Biochemist: The target is restriction endonuclease subunit S from Bacillota.

Target sequence: MSEVTTCFDNLRVPVTASDRVPGKIPYYGANGIQDYVSGYTHSGEFVLIAEDGANDLNDYPIQYVNGAIWVNNHAHVIAGYKEKLENKFLSYSLKTVKMSTFIVGSGRSKLNLKALLEIPISMPNHDEQCCIGKFIETIDKTITLHQ

Starting minibinder: DEKFLRKLFANAGGFDDKAFNKRVKQLRKEYPDDEKAFKKEVKKLKKVKKENAKAIPEFFGKMRAARKARKAAAQ

The predicted pose of the binder on its target:
């Protein structure tokens, strides 16, 4: 992963709930949106994956995002290199990974950046990645839209 | 590579028994007292599951054909 992704963790800003300024921008923690705030730390297309505090190692928190977001220090922020690794495909591929294999240490559920960047990802050509990502997204939307 | 794609589609949900059952449990919670509405939504979900089960093998076939064509063109 390290040769085909960019890490944006340096832009993360944790803010305690009492200090947050309300707004419309999603505020992300380890397990997804925790709040809505004014302002953002990141703008663009990203994949968020829990660093620590994941609720379930067998359903590991991974989100695809596109837009303005605020991210705290409990989720990694990565993106695939343009025309090398498509971000929807990346998010779905990471969901197939058994994260307990890459979580190191004495029992704390932490996926550090080094371990994240060493995760092997199958990389068909970029056009195939786009087709696969769109197809999986269509399947997921069909199920969701019937609510 | 086909093995990897099978894992991706299984995790997408809605087309295997685990994802279907999880969604049915959510529908039960959404309609705790309205059995008619619950059954209607489960019937819709069964239709989506059947449609996705058909679409996935067709997508695999298209992917295999495209790869075979590219490999032949590269030689």
């Amino acid at each position: 992963m390290s040769e085909v992704t960019t890490c944006f963790d340096n832009l993360r800003v944790p803010v305690t709930a009492s200090d947050r300024v309300p707004g419309k921008i999603p505020y992300y923690g380890a397990n997804g949106i925790q709040d809505y705030v004014s302002g953002y730390t990141h703008s663009g297309e990203f994949v968020l994956i829990a660093e620590d505090g994941a609720n379930d190692l067998n359903d590991y928190p991974i989100q695809y995002v596109n837009g303005a977001i605020w991210v705290n220090n409990h989720a990694h922020v990565i993106a695939g290199y343009k025309e090398k690794l498509e971000n929807k495909f990346l998010s779905y591929s990471l969901k197939t990974v058994k994260m307990s294999t890459f979580i190191v240490g004495s029992g704390r559920s932490k996926l550090n950046l080094k371990a994240l960047l060493e995760i092997p990802i199958s990389m068909p050509n970029h056009d195939e990645q786009c087709c696969i990502g769109k197809f999986i997204e269509t399947i997921d939307k069909t199920i969701t839209l019937h609510q | 590579d086909e093995k990897f794609l099978r894992k991706l589609f299984a995790n997408a949900g809605g087309f295997d028994d685990k994802a279907f059952n999880k969604r049915v449990k959510q529908l039960r919670k959404e309609y705790p007292d309205d059995e008619k509405a619950f059954k209607k939504e489960v019937k819709k979900l069964k239709k989506v599951k059947k449609e996705n089960a058909k679409a996935i093998p067709e997508f695999f076939g298209k992917m295999r054909a495209a790869r075979k064509a590219r490999k032949a063109a590269a030689q």

Structural biologist: The complexes are computed models, so every structure and binding outcome is a prediction rather than a measurement.

Biochemist: What does F9->Y/F59->I do for the binder?

Structural biologist: It is predicted to bind worse than the start. Position 9, in the binder's first helix, gains a hydroxyl, while 59, in the second, trades an aromatic ring for a smaller branched chain. Neither design can be placed reliably on the target, so no contact explains the difference.

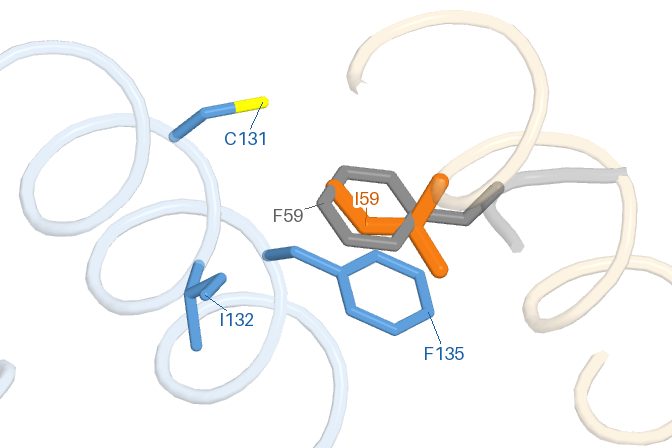
Binder F59->I with target C131, I132 and F135; close-ups show the old side chain in gray, the new one in orange and target residues in blue. Dashes in these pictures mark polar contacts in a single prediction; the description keeps to bonds found in a majority of the models.

Biochemist: What about A55->R/R70->M?

Structural biologist: Predicted affinity falls. The second helix gains a long, positive side chain at 55 and loses a positive charge at 70. The binding arrangement stays uncertain, and the start remains the working design.

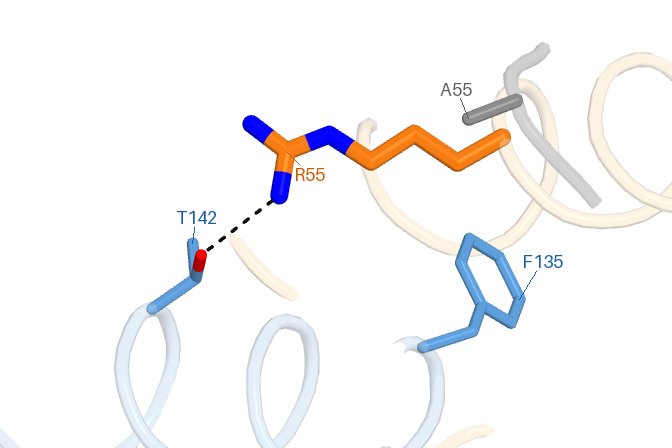
Binder A55->R with target F135 and T142.

Biochemist: And K44->M/R70->Y?

Structural biologist: That pair is expected to hurt. Two positive residues in the second helix become neutral and more hydrophobic, but no dependable interface emerges to interpret.

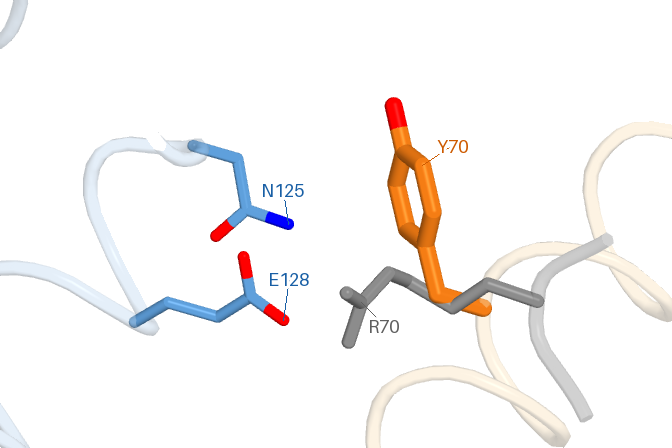
Binder R70->Y with target N125 and E128.

Biochemist: How does F4->A/V48->L fare?

Structural biologist: It is a poorer predicted binder. It removes a ring near the beginning of the first helix and lengthens a hydrophobic side chain in the second. Where either meets the target is unresolved.

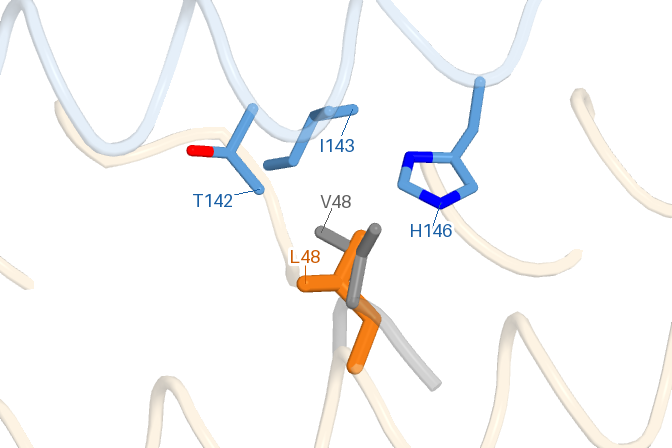
Binder V48->L with target T142, I143 and H146.

Biochemist: What happens with A12->V/R67->Y?

Structural biologist: The pair is predicted to destabilize the complex. Valine adds a branch in the first helix, and tyrosine replaces a charge in the second. Valine generally suits helices less than alanine, but without a trustworthy placement that is only a possible cause.

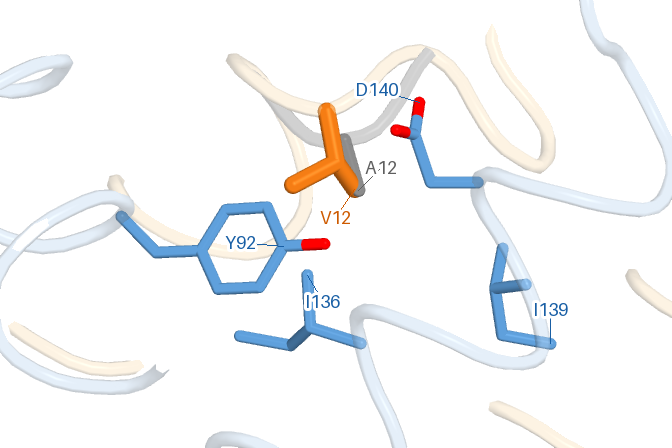
Binder A12->V with target Y92, I136, I139 and D140.

Biochemist: And K22->E/R67->Y?

Structural biologist: Predicted affinity again falls below the start. The same tyrosine now accompanies a charge reversal in the first helix, and the interface remains undefined. Neither candidate tests the tyrosine alone.

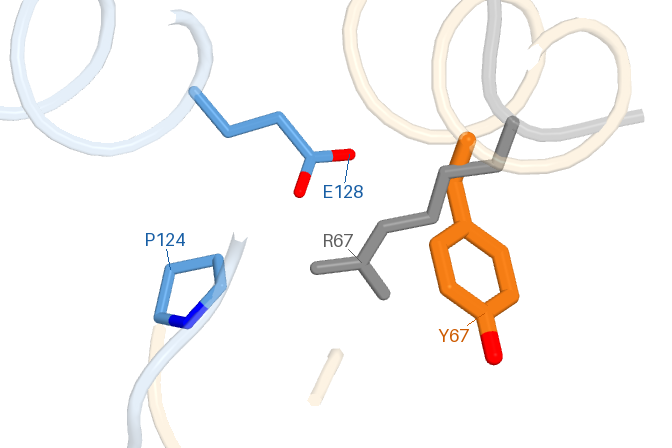
Binder R67->Y with target P124 and E128.

Biochemist: What does A12->S/A55->M give?

Structural biologist: Predicted binding is about unchanged, so the start stays. Unlike the start, though, this candidate has identifiable contacts. Binder M55 lays its flexible hydrophobic chain against target F135, while the small, polar binder S12 just grazes target I136, I139 and D140.

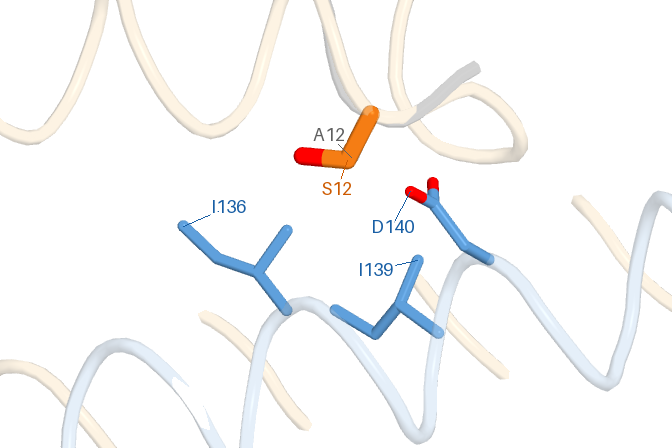
Binder A12->S with target I136, I139 and D140.

Biochemist: How about R23->I/R67->F?

Structural biologist: It is predicted to bind worse. Each helix exchanges an arginine for a hydrophobic residue, yet the binder finds no convincing position, leaving the reason open.

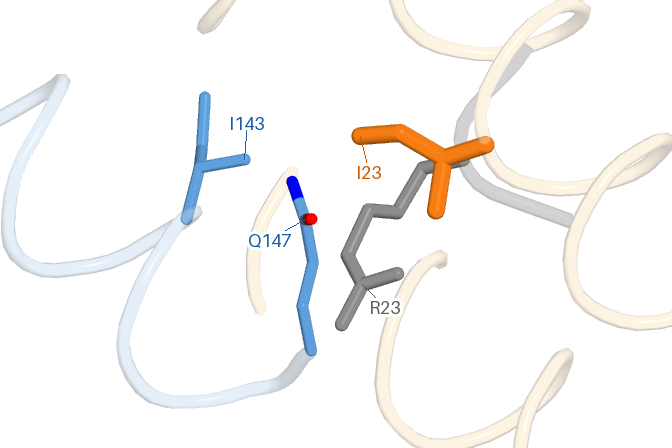
Binder R23->I with target I143 and Q147.

Biochemist: And V48->T/A55->E?

Structural biologist: Predicted affinity holds roughly level, and the working design is unchanged. Both second-helix positions become more polar and now have discernible partners: binder T48 rests against target K141, and binder E55 against target F135. Those contacts bring no clear advantage.

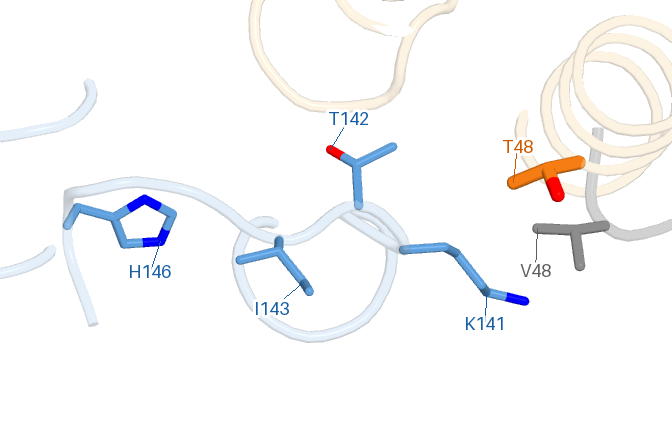
Binder V48->T with target K141, T142, I143 and H146.

Biochemist: What comes of L8->H/F9->K?

Structural biologist: It is expected to hurt. Neighboring hydrophobic residues in the first helix become polar or charged. That may remove surface useful for folding or binding, but there are no reliable contacts to judge by.

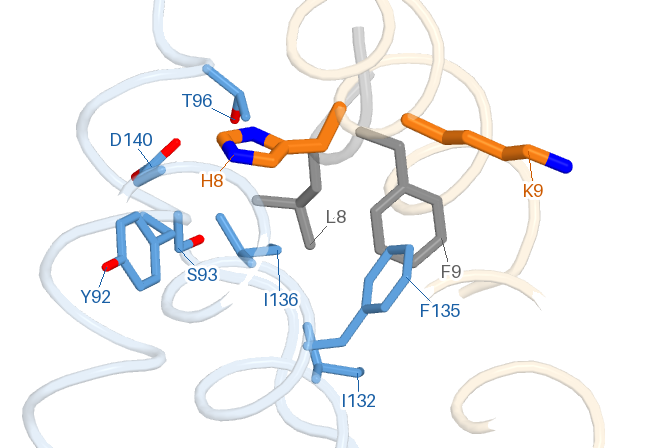
Binder L8->H/F9->K with target residues including Y92, T96, I132 and I136.

Biochemist: What about D16->L/A19->I?

Structural biologist: Predicted affinity rises sharply, and this becomes the working design. The binder now has a well-defined seat on the target. From the first helix, binder L16 meets target I143, and binder I19 nestles against target I139, D140 and I143.

Replacing a negative charge and a lone methyl with larger hydrophobic chains plausibly covers the two target isoleucines, which lie a helical turn apart. Losing the aspartate might also avoid repulsion from target D140. The substitutions arrive together, so neither gets sole credit.

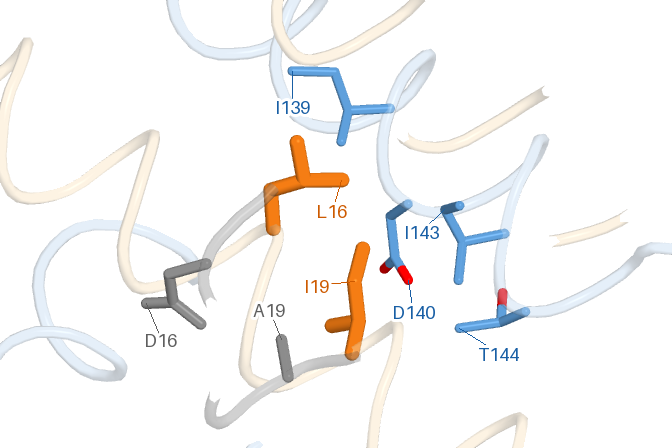
Binder D16->L/A19->I with target I139, D140, I143 and T144, the old binder overlaid on the new pose.

Biochemist: From there, what does F59->R/R67->G do?

Structural biologist: It is predicted to destabilize the complex greatly, and is dropped. In the working design, binder F59 sits against target C131, I132 and F135, while binder R67 forms a salt bridge with target E128. After the change, the binder's placement is uncertain again. Arginine would bring charge onto a hydrophobic patch, and glycine both removes the salt bridge and tends to loosen helices. Either could be costly.

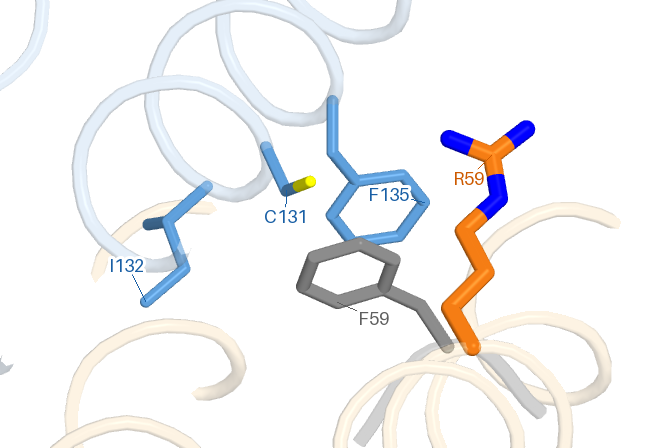
Binder F59->R with target C131, I132 and F135.

Biochemist: How does F15->L/L45->R compare with the working design?

Structural biologist: It is a far poorer predicted binder and is not kept. Binder F15, in the first helix, contacts target Y92, I136 and D140. Leucine keeps the first two and touches target K95, but loses D140. Binder L45, in the second helix, lies against target I143 and H146. Arginine still touches I143 and adds hydrogen bonds to H146 and the backbone of target I143 and L145.

Elsewhere, binder R23 gains a hydrogen bond to the target T144 backbone, but binder A12 loses its backbone hydrogen bond to target Y92. Binder I19 also parts from target I139, and binder K22 from target D59. The new polar bonds apparently cannot repay the disturbed fit.

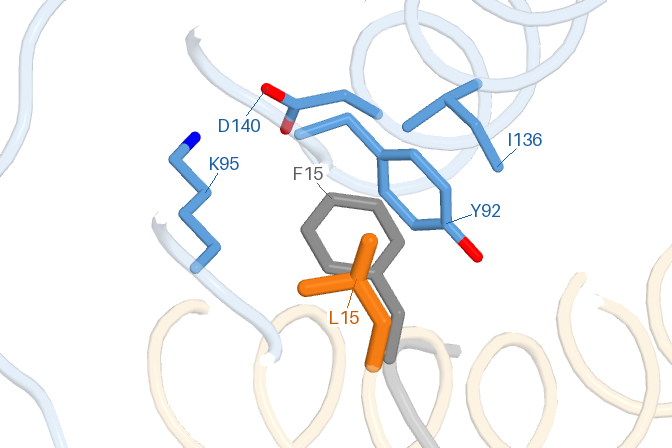
Binder F15->L with target Y92, K95, I136 and D140.

Biochemist: And N11->L/I56->L?

Structural biologist: Predicted affinity falls steeply, so neither carries forward. The immediate partners don't explain it: binder position 11, in the first helix, still meets target T96, and 56, in the second, still meets target F135 and I139.

The hydrogen bonds do change. Binder K18 switches from the backbone of target N58 to that of K95, binder A12 loses target Y92, and binder R23 loses the backbone of target H146. This suggests that even similarly sized replacements can shift the wider interface.

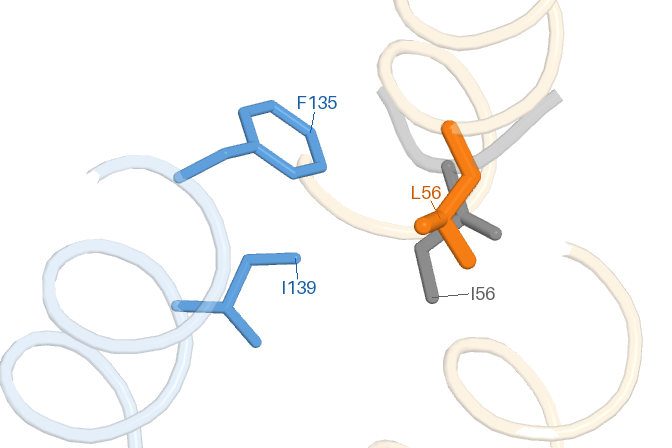
Binder I56->L with target F135 and I139.

Biochemist: What about K44->L/I56->W?

Structural biologist: It is predicted to bind much worse, and the working design stands. Binder position 44 only brushes target H146 with either side chain. Tryptophan at 56 retains target F135 and I139 and reaches I136. Binder F4 also gains target F89, and binder K18 bonds to the target K95 backbone.

However, binder A12, F15 and L16 lose their respective contacts with target Y92, D140 and I143. The bulky ring may displace the first helix. Both replacements at 56 are consistent with a need for isoleucine's shape, although each comes with a second substitution.

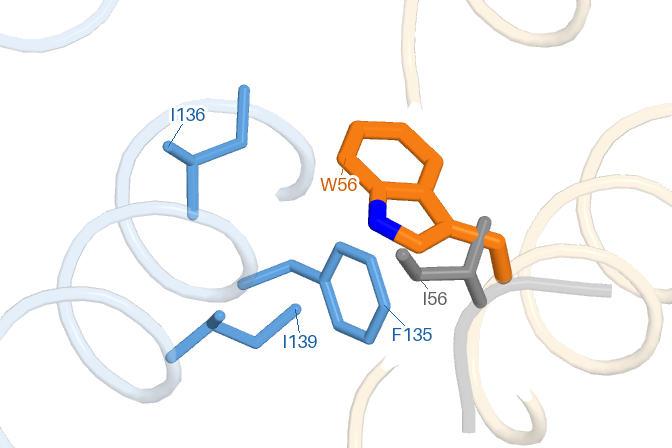
Binder I56->W with target F135, I136 and I139.

Biochemist: What does I19->A/K44->R do?

Structural biologist: It is expected to hurt and is set aside. Where binder I19 spans target I139, D140 and I143, alanine reaches only I143. Arginine at 44 gives up lysine's faint touch on target H146 and finds no lasting partner.

Binder F4, L8 and F15 pick up contacts, but binder K22 no longer rests against target D59, and binder R23 and L45 lose target H146. Because position 44 contributes little contact beforehand, the missing bulk at 19 seems the likelier cause, though it is not isolated.

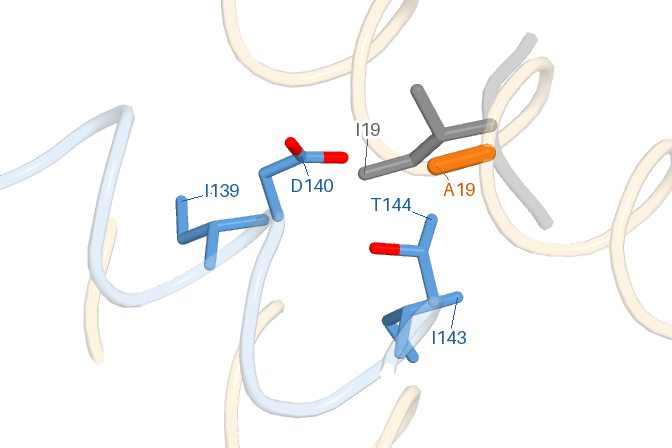
Binder I19->A with target I139, D140, I143 and T144.

Biochemist: How about F4->E/V48->I?

Structural biologist: It is predicted to stabilize the complex and becomes the working design. With one more carbon than valine, binder I48 keeps target T142 and I143 and extends to H146. Binder F4 touches target S122 and P124, whereas glutamate keeps only P124 and sits near target E128, a potentially repulsive pairing.

Meanwhile, binder L8 gains target F89 and P124, and binder F15 gains target K95, although binder K18 loses its bond to the target N58 backbone. Fuller packing around binder positions 8 and 48 may outweigh the repulsion, but the two substitutions' contributions cannot be separated.

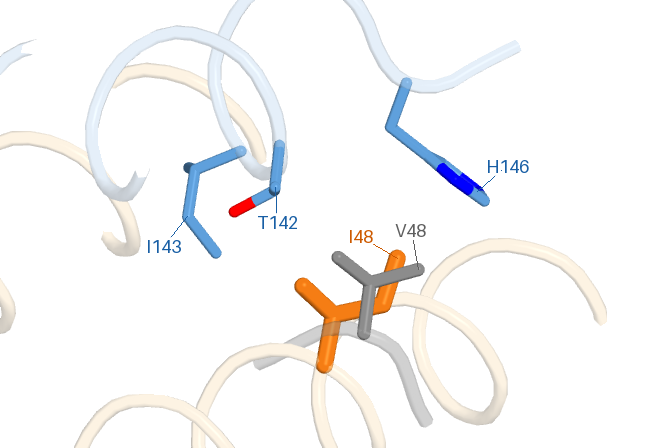
Binder V48->I with target T142, I143 and H146.

Biochemist: And E30->Q/R67->M?

Structural biologist: Predicted affinity falls, so this candidate is not adopted. Binder position 30, in the first helix, has no persistent target contact before or after. Binder R67 lies against target E128 and pairs with its charge, while neutral methionine only skims it.

Binder N11 gains a hydrogen bond to target T96, and binder E4 leaves both target P124 and the like-charged E128. The lost salt bridge is the most plausible explanation, though an indirect effect from position 30 remains possible.

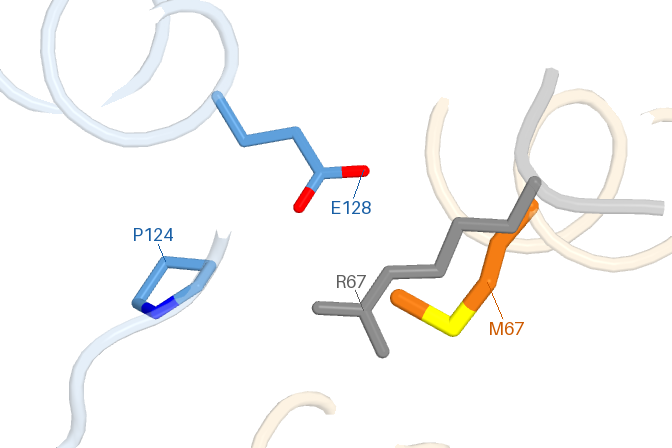
Binder R67->M with target P124 and E128.

Biochemist: Which design comes out best overall?

Structural biologist: The one carrying F4->E/D16->L/A19->I/V48->I. It is predicted to bind far better than the start, and its interface is modeled with confidence.

Final sequence: DEKELRKLFANAGGFLDKIFNKRVKQLRKEYPDDEKAFKKEVKKLKKIKKENAKAIPEFFGKMRAARKARKAAAQ

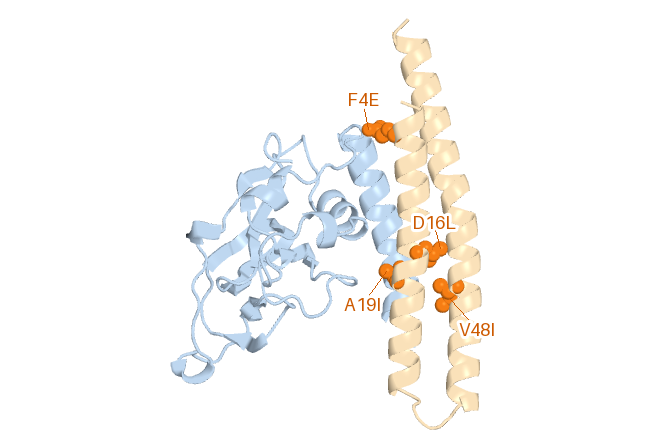
The whole final complex, with the target pale blue, the binder pale orange and side chains that differ from the start as orange spheres.

Biochemist: What does this target want from a binder?

Structural biologist: The predictions favor hydrophobic coverage of the target's helical stripe of I132, F135, I136, I139 and I143. The binder's first helix supplies aliphatic L8, L16 and I19, plus aromatic F15, which also meets target Y92. The largest predicted gain comes with L16 and I19 together. The second helix places L45 and I48 by target I143 and H146, branched I56 on target F135 and I139, and aromatic F59 on target C131, I132 and F135.

Around that core, the models favor complementary polar groups. Positive binder R67 and R70 pair with target E128, and binder K22 with target D59. Hydrogen bonds link the binder A12 backbone to target Y92, binder N52 to target T142, and binder R23 and E41 to target H146.

With the caution that all substitutions come in pairs, the predictions argue against putting charge at binder 45 or 59, shrinking 15 or 19, reshaping 56, or removing the positive charge at 67. They favor side chains that fill out the hydrophobic contact while leaving the surrounding hydrogen bonds and salt bridges largely in place.